Mutations in a minibinder against an archaeal DUF2171 domain protein

The starting design was an 87-residue minibinder that lay with its β-sheet against the strands and loops of an archaeal DUF2171 domain-containing protein.

Target: MSAPMINLDSKNILNKPVITSDGYLRGHIVGQTDKELVLMEGTWRVRRYNIPKTLVTNFDGSYIYLSIPDKELEKYRTK

Starting design: DDDFELAKSEEIEDKGRTYTVNYLLYRDEDGELSILILVYYDNLVSAQIDFINGKIEVEYESDEKLSDEFLEEVKDVAKEIMKEALQ

Here is the predicted structure of the unmutated complex.
Amino acid sequence: MSAPMINLDSKNILNKPVITSDGYLRGHIVGQTDKELVLMEGTWRVRRYNIPKTLVTNFDGSYIYLSIPDKELEKYRTK
Amino acid sequence: DDDFELAKSEEIEDKGRTYTVNYLLYRDEDGELSILILVYYDNLVSAQIDFINGKIEVEYESDEKLSDEFLEEVKDVAKEIMKEALQ
Repeated sequence: MSAPMINLDSKNILNKPVITSDGYLRGHIVGQTDKELVLMEGTWRVRRYNIPKTLVTNFDGSYIYLSIPDKELEKYRTK
Repeated sequence: DDDFELAKSEEIEDKGRTYTVNYLLYRDEDGELSILILVYYDNLVSAQIDFINGKIEVEYESDEKLSDEFLEEVKDVAKEIMKEALQ
């Protein structure tokens, strides 16, 4: 239940880039629900993801960091 | 950098609530222009609406449904955005 307190206030996270646990930049935040981050990513062709907030390990004001590696991101693809 | 664009943002009232509606224009994996419409209430996305081939498809993220009038309005706005993008 108690994760570390990470401030995911909507105005602070909008348009912030996301980094996987193995260091890959993967898209930008376009919104959030109560449980998920909504992410869009890609050049020329754009993909969409809904990322559970439980996967967020840190937000340093510039980047949203995830507990999963790059290859696992595809599990959360919505389009 | 990611290739999507906030083409329009507006506020629409529905059933006593004020929603912020963002229209994100992008090309999908097939290269087709598409619009993701994000509907926010209380700083959270309450619905994600896809505009594809002149039609909308709604995924609700909350229990509150949007009226038919709301959905027709956002569909009409998305049509205008698409029309401008294709000129």

Binder Phe4, Leu24, Tyr26 and Leu38 covered a hydrophobic patch formed by target Val30, Met40 and Val46. Binder Asp3, Arg27 and Val45 made backbone hydrogen bonds to target Gly42, Val46 and Gln32, respectively, while binder Glu29 and Asp50 formed salt bridges. Nothing was measured in the laboratory: all structures were predicted, and each effect was judged from the computed interface.

Round 1. With Asp2→Glu + Asp28→Glu + Leu38→Ile, the modelled interface deteriorated sharply. The binder could not be placed reliably, leaving the cause unclear. Binder Asp2 had hydrogen-bonded to target His28 and Gly42, and binder Leu38 had rested on target Val30.

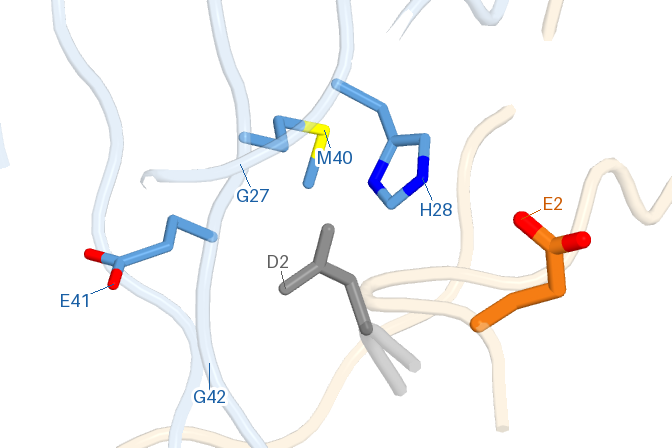
Asp2→Glu overlaid on the earlier pose near target His28, Glu41 and Gly42, with the old side chain gray, the new one orange and target residues blue. Only one of the repeated predictions is pictured each time, with dashes for its possible hydrogen bonds; the description keeps to bonds found in a majority of the models.

Round 2. Asp3→Thr + Phe4→Val + Leu24→Trp + Asp28→Glu also caused a large deterioration, again without a dependable pose. Binder Phe4 and Leu24 had both covered target Val30 and Met40, so resizing them together may have spoiled the fit.

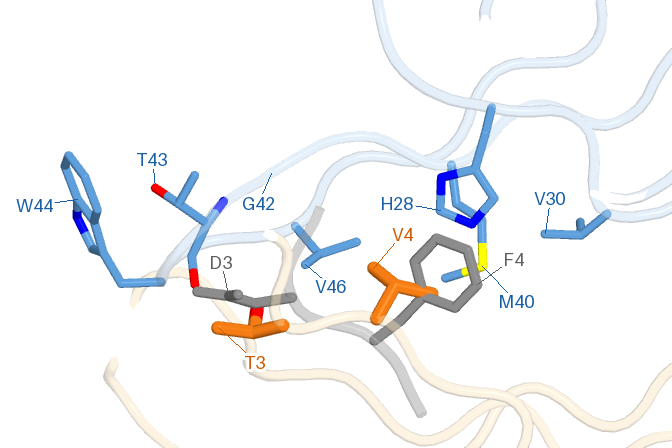
Phe4→Val and Asp3→Thr beside target Val30, Met40 and Gly42.

Round 3. The modelled interface deteriorated with Leu24→His + Leu36→Trp + Glu57→Lys. Binder Trp36 added contacts with target Val38 and Met40, but the more polar His24 left the hydrophobic patch, and binder Asp2 lost its hydrogen bonds. Binder position 57 had no steady contact in either form.

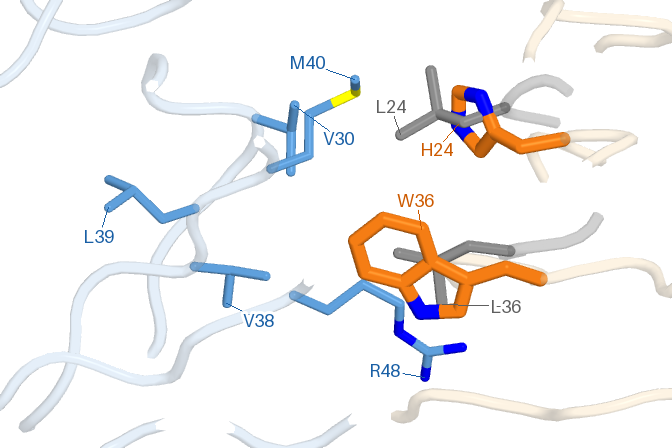
Leu36→Trp and Leu24→His near target Val30, Val38, Met40 and Arg48.

Round 4. Asp3→Gly + Phe4→Val + Arg27→Tyr improved the modelled interface, and this became the best design so far. Binder Gly3 kept the backbone bond to target Gly42, while binder Val4 gave up target Val30 to sit against His28, Met40 and Val46. Binder Tyr27 retained its backbone pairing and added packing on target Trp44. This extra nonpolar contact may have outweighed the hydrogen bonds lost at binder positions 2 and 3, although no mutation was tested alone.

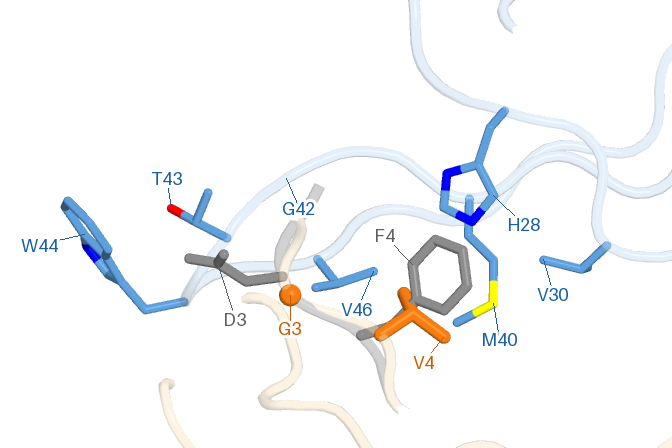
Phe4→Val and Asp3→Gly beside target His28, Met40, Gly42 and Val46.

Round 5. Leu38→Phe + Val45→Gln + Gln48→Leu + Glu61→Met produced a steep deterioration. Binder Phe38 reached more of the target, but binder Gln45 lost valine's packing and backbone pairing at target Gln32, retaining a different hydrogen bond. Binder Leu48 only grazed target Val38. The edge of the sheet had probably loosened.

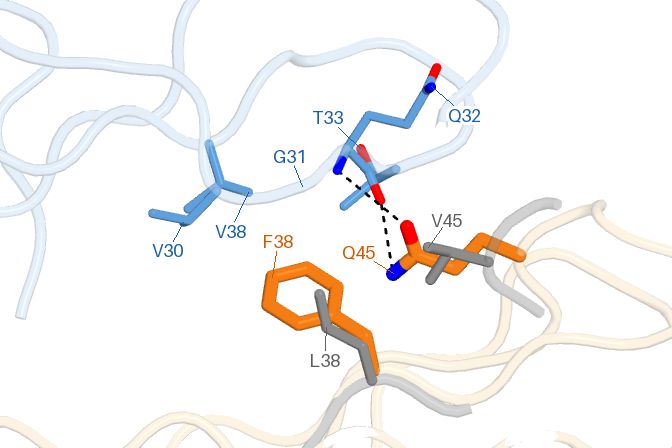
Val45→Gln and Leu38→Phe near target Val30, Gly31 and Gln32, with the old binder overlaid on the new pose.

Round 6. After Gly3→Ala + Tyr27→Ile + Glu61→Leu, the modelled interface deteriorated greatly. Binder Ala3 touched target Thr43 but lacked the bond to Gly42, a possible cause. Binder Ile27 still met target Trp44. Removing the charge of binder Glu61, close to target Glu36, brought no evident rescue.

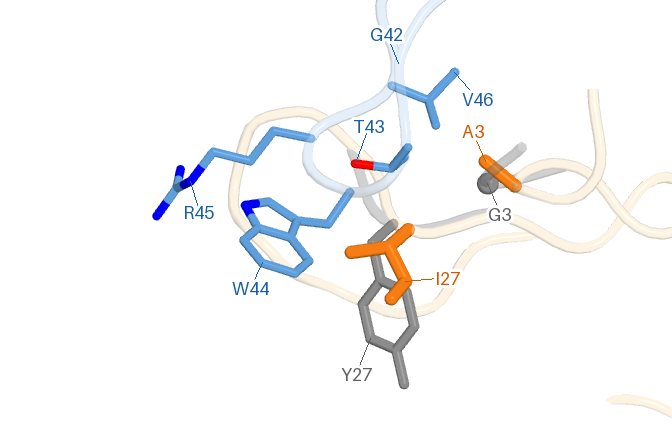
Tyr27→Ile and Gly3→Ala along target Gly42, Thr43 and Trp44.

Round 7. Asp2→Val + Tyr26→Leu + Gln48→Glu led to severe deterioration, and no trustworthy pose emerged. The mutations removed the binder's ring over target Met40, Val46 and Arg48 and put a charge where binder Gln48 had met nonpolar target Val38; either could have mattered.

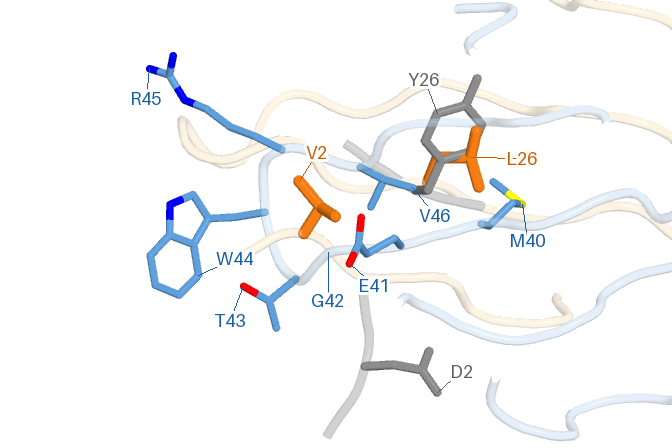
Tyr26→Leu and Asp2→Val overlaid on the earlier pose near target Met40, Gly42 and Val46.

Round 8. A large deterioration followed Val4→Ser + Val45→Thr + Glu57→Gln. Small, polar binder Ser4 hardly reached the patch that valine had covered. Binder Thr45 kept the backbone pairing with target Gln32 but lost its packing there. Both positions appeared to need nonpolar surface.

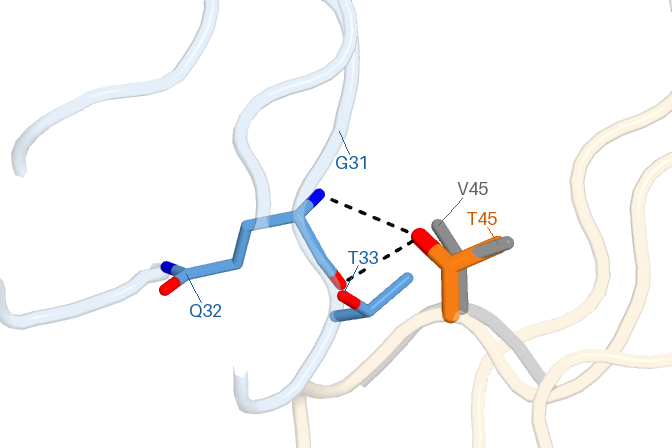
Val45→Thr beside target Gly31, Gln32 and Thr33.

Round 9. Val4→Met + Tyr26→Phe + Glu61→Ile made the modelled interface deteriorate markedly. Binder Met4 retained only target Met40 of valine's three partners. Binder Phe26 stayed on target Met40 and Val46 but, lacking a hydroxyl, no longer bonded to Arg48. Binder Gln48 also left target Val38.

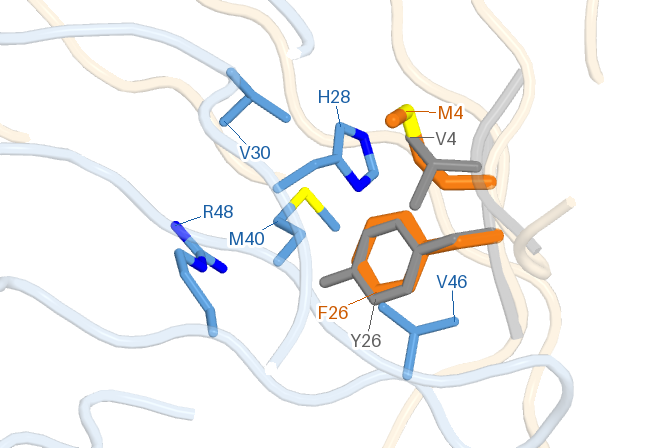
Tyr26→Phe and Val4→Met near target His28, Met40, Val46 and Arg48.

Round 10. Under Leu36→Trp + Asp50→Gln + Glu61→Gln, the modelled interface deteriorated heavily. Binder Trp36 spread onto target Val30 and Val38, while binder Leu24 and Tyr26 lost their contacts on the patch's Val30 and Met40, suggesting crowding. Neutral binder Gln50 replaced the salt bridge to target Arg48 with a hydrogen bond.

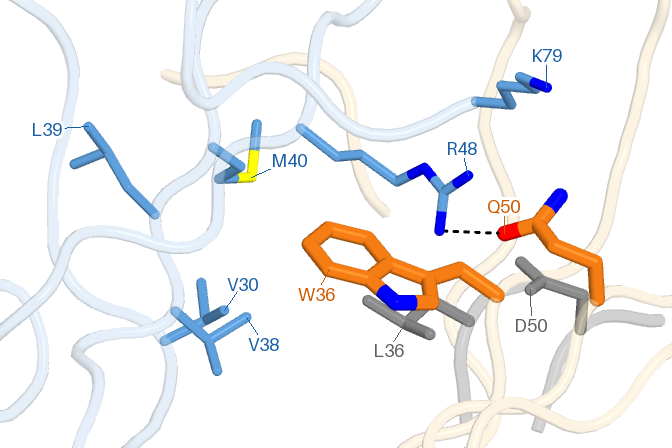
Leu36→Trp and Asp50→Gln near target Val30, Val38, Met40 and Arg48.

Round 11. Gly3→His + Glu29→Ser + Leu36→Phe resulted in a deterioration. Binder His3, like alanine, exchanged the bond to target Gly42 for contact with Thr43. Binder Ser29 gained a backbone bond but lost the salt bridge to target Arg77. The added contact between binder Phe36 and target Val38 apparently did not compensate.

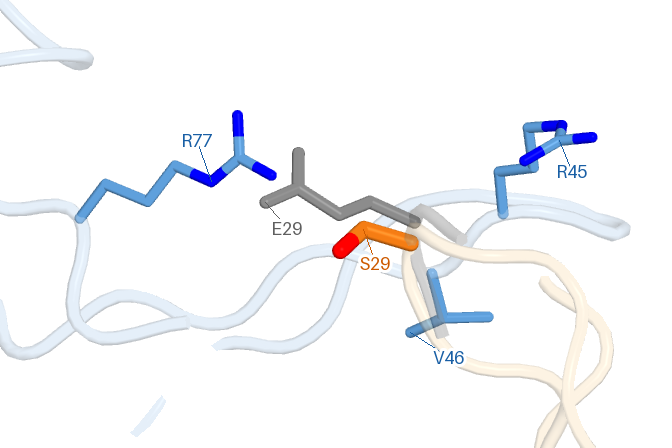
Glu29→Ser beside target Arg45, Val46 and Arg77.

Round 12. With Asp2→Asn + Tyr26→Phe + Asn43→Gly + Ser46→Val, the modelled interface improved, and all four mutations were carried forward. Binder Asn2 hydrogen-bonded to target His28, and binder Asp50 regained a salt bridge to target Lys79. Binder Phe26 again lost target Arg48, so that bond seemed dispensable. Binder Gly43 kept its backbone bond to target Ser10. Binder Val46 made no steady contact, though valine generally suits a strand. Individual contributions could not be separated.

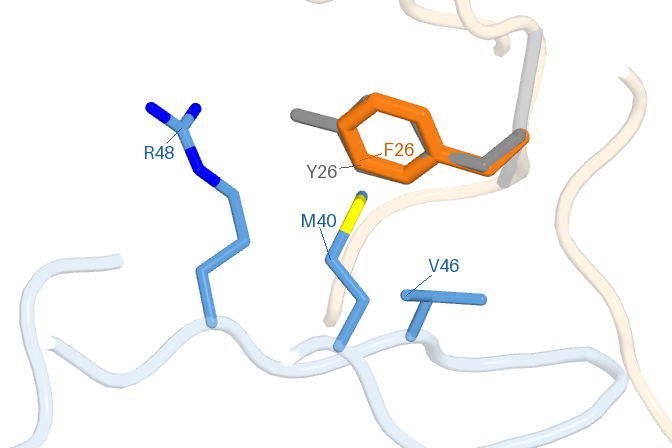
Tyr26→Phe beside target Met40, Val46 and Arg48.

Round 13. Asn2→Gln + Glu29→Phe + Glu59→Leu caused the modelled interface to deteriorate. Binder Gln2 still bonded to target His28, and binder Leu59 reached target Lys79. Binder Phe29 lay against target Arg47 and Arg77 but could not form a salt bridge, suggesting that charge mattered more than coverage there.

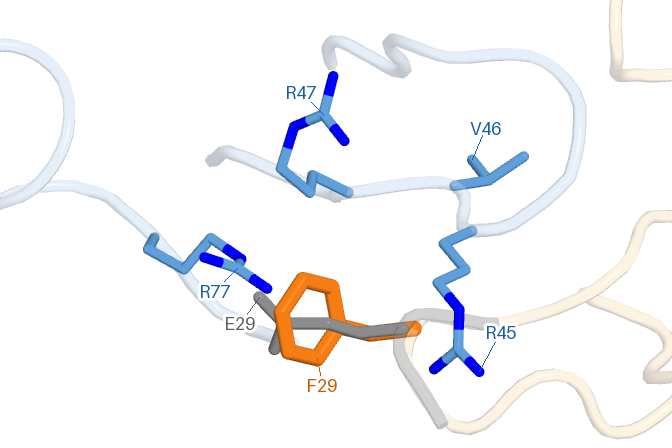
Glu29→Phe beside target Arg45, Arg47 and Arg77.

Round 14. The modelled interface also deteriorated with Tyr27→Glu + Glu29→Asp + Asp50→Asn. Binder Asp29 preserved the salt bridge to target Arg77, so the likelier costs lay elsewhere. Binder Glu27 no longer packed on target Trp44, and binder Asn50 traded salt bridges with target Arg48 and Lys79 for a hydrogen bond to Arg48.

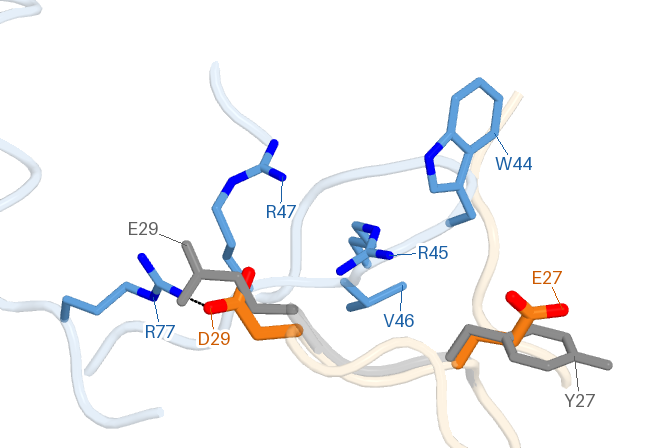
Glu29→Asp and Tyr27→Glu near target Trp44, Val46 and Arg77.

Round 15. Tyr27→Leu + Gly43→Thr + Asp50→Glu brought a pronounced deterioration. Binder Leu27 and Thr43 kept their predecessors' contacts, while the longer binder Glu50 still paired with target Arg48 but missed Lys79. These modest changes did not explain the size of the decline.

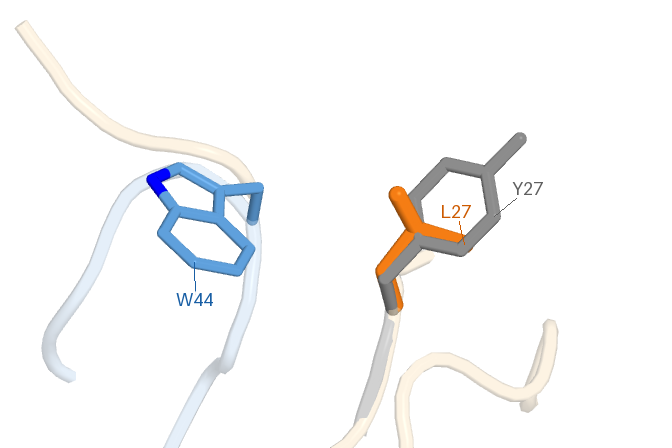
Tyr27→Leu beside target Trp44.

Round 16. On introducing Val4→Met + Asp28→Gln + Asp50→Tyr, the modelled interface deteriorated drastically and the binder's placement became uncertain. Binder Tyr50 removed the charge that had paired with target Arg48 and Lys79. Binder Asp28 had only brushed the target, yet all three variants replacing it lacked a reliable pose, hinting at a structural role.

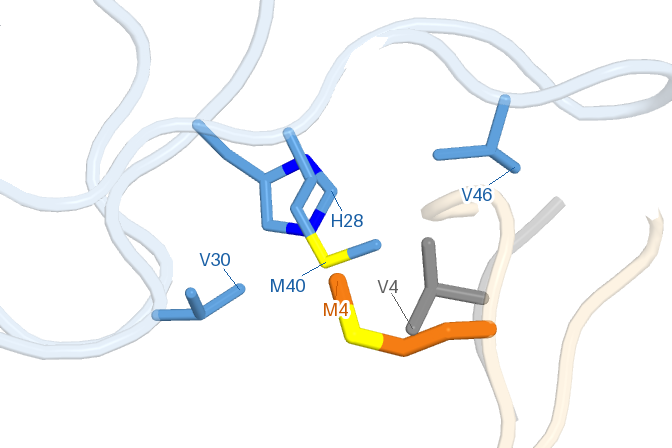
Val4→Met near target His28, Val30, Met40 and Val46.

Round 17. Asp1→Glu + Asn2→Ile + Gly3→Tyr + Glu61→Gln gave a major deterioration. Binder Ile2 and Val4 lost target His28, and binder Tyr3 rested on target Thr43 without bonding to Gly42. The binder's N-terminal loop thus seemed to lose its anchoring, while binder Gln61 stayed on target Thr33.

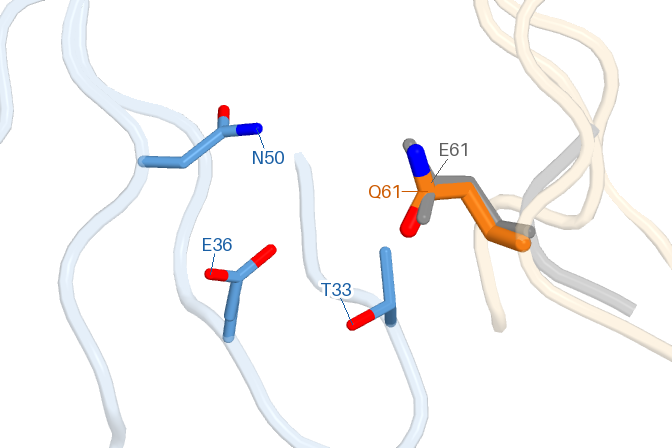
Glu61→Gln near target Thr33, Glu36 and Asn50.

Round 18. With Asp1→Val + Phe26→Ala + Leu44→Ile, the modelled interface deteriorated substantially. Binder Ala26 kept target Val46 but lost Met40, probably leaving the patch underfilled. Binder Ile44 added contact with target Thr33, whereas binder Asp50 lost target Lys79.

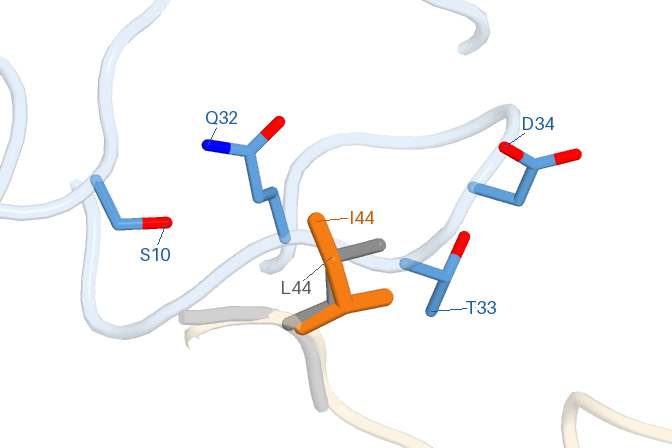
Leu44→Ile near target Gln32, Thr33 and Asp34.

The best design overall came from round 12, and its interface was confidently predicted. It carried Asp2→Asn + Asp3→Gly + Phe4→Val + Tyr26→Phe + Arg27→Tyr + Asn43→Gly + Ser46→Val.

Final design: DNGVELAKSEEIEDKGRTYTVNYLLFYDEDGELSILILVYYDGLVVAQIDFINGKIEVEYESDEKLSDEFLEEVKDVAKEIMKEALQ

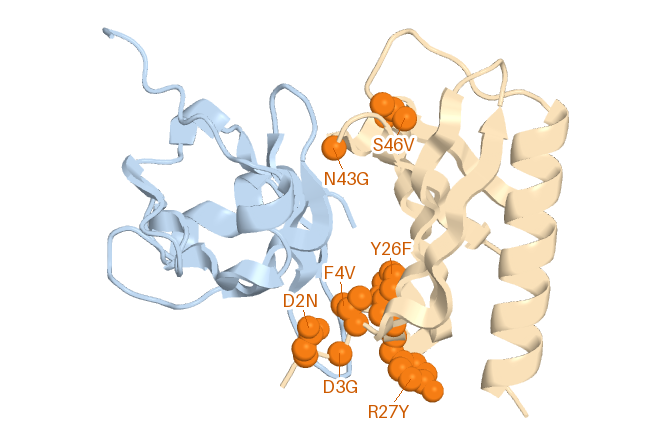
The final complex, with the target pale blue, the binder pale orange and side chains differing from the start as orange spheres.

Because mutations always came in groups, preferences at single positions remained inferences. The predictions favored covering target Val30, Met40 and Val46 with fitted nonpolar side chains: binder Val4, Leu24, Leu36 and Leu38, with an aromatic ring at 26. Around this patch, they favored backbone pairing from binder Gly3, Tyr27 and Val45 to target Gly42, Val46 and Gln32, with the tyrosine ring against target Trp44. Polar support came from binder Asn2 at target His28, an acid at binder 29 for target Arg77, and binder Asp50 for target Arg48 and Lys79.

The predictions argued against polar residues at binder 4, 24 or 45, larger rings at 36 or 38, replacing Gly3 or Asp28, and neutralizing 29 or 50. No variant replacing binder Glu61 improved the modelled interface, despite the like charge of nearby target Glu36.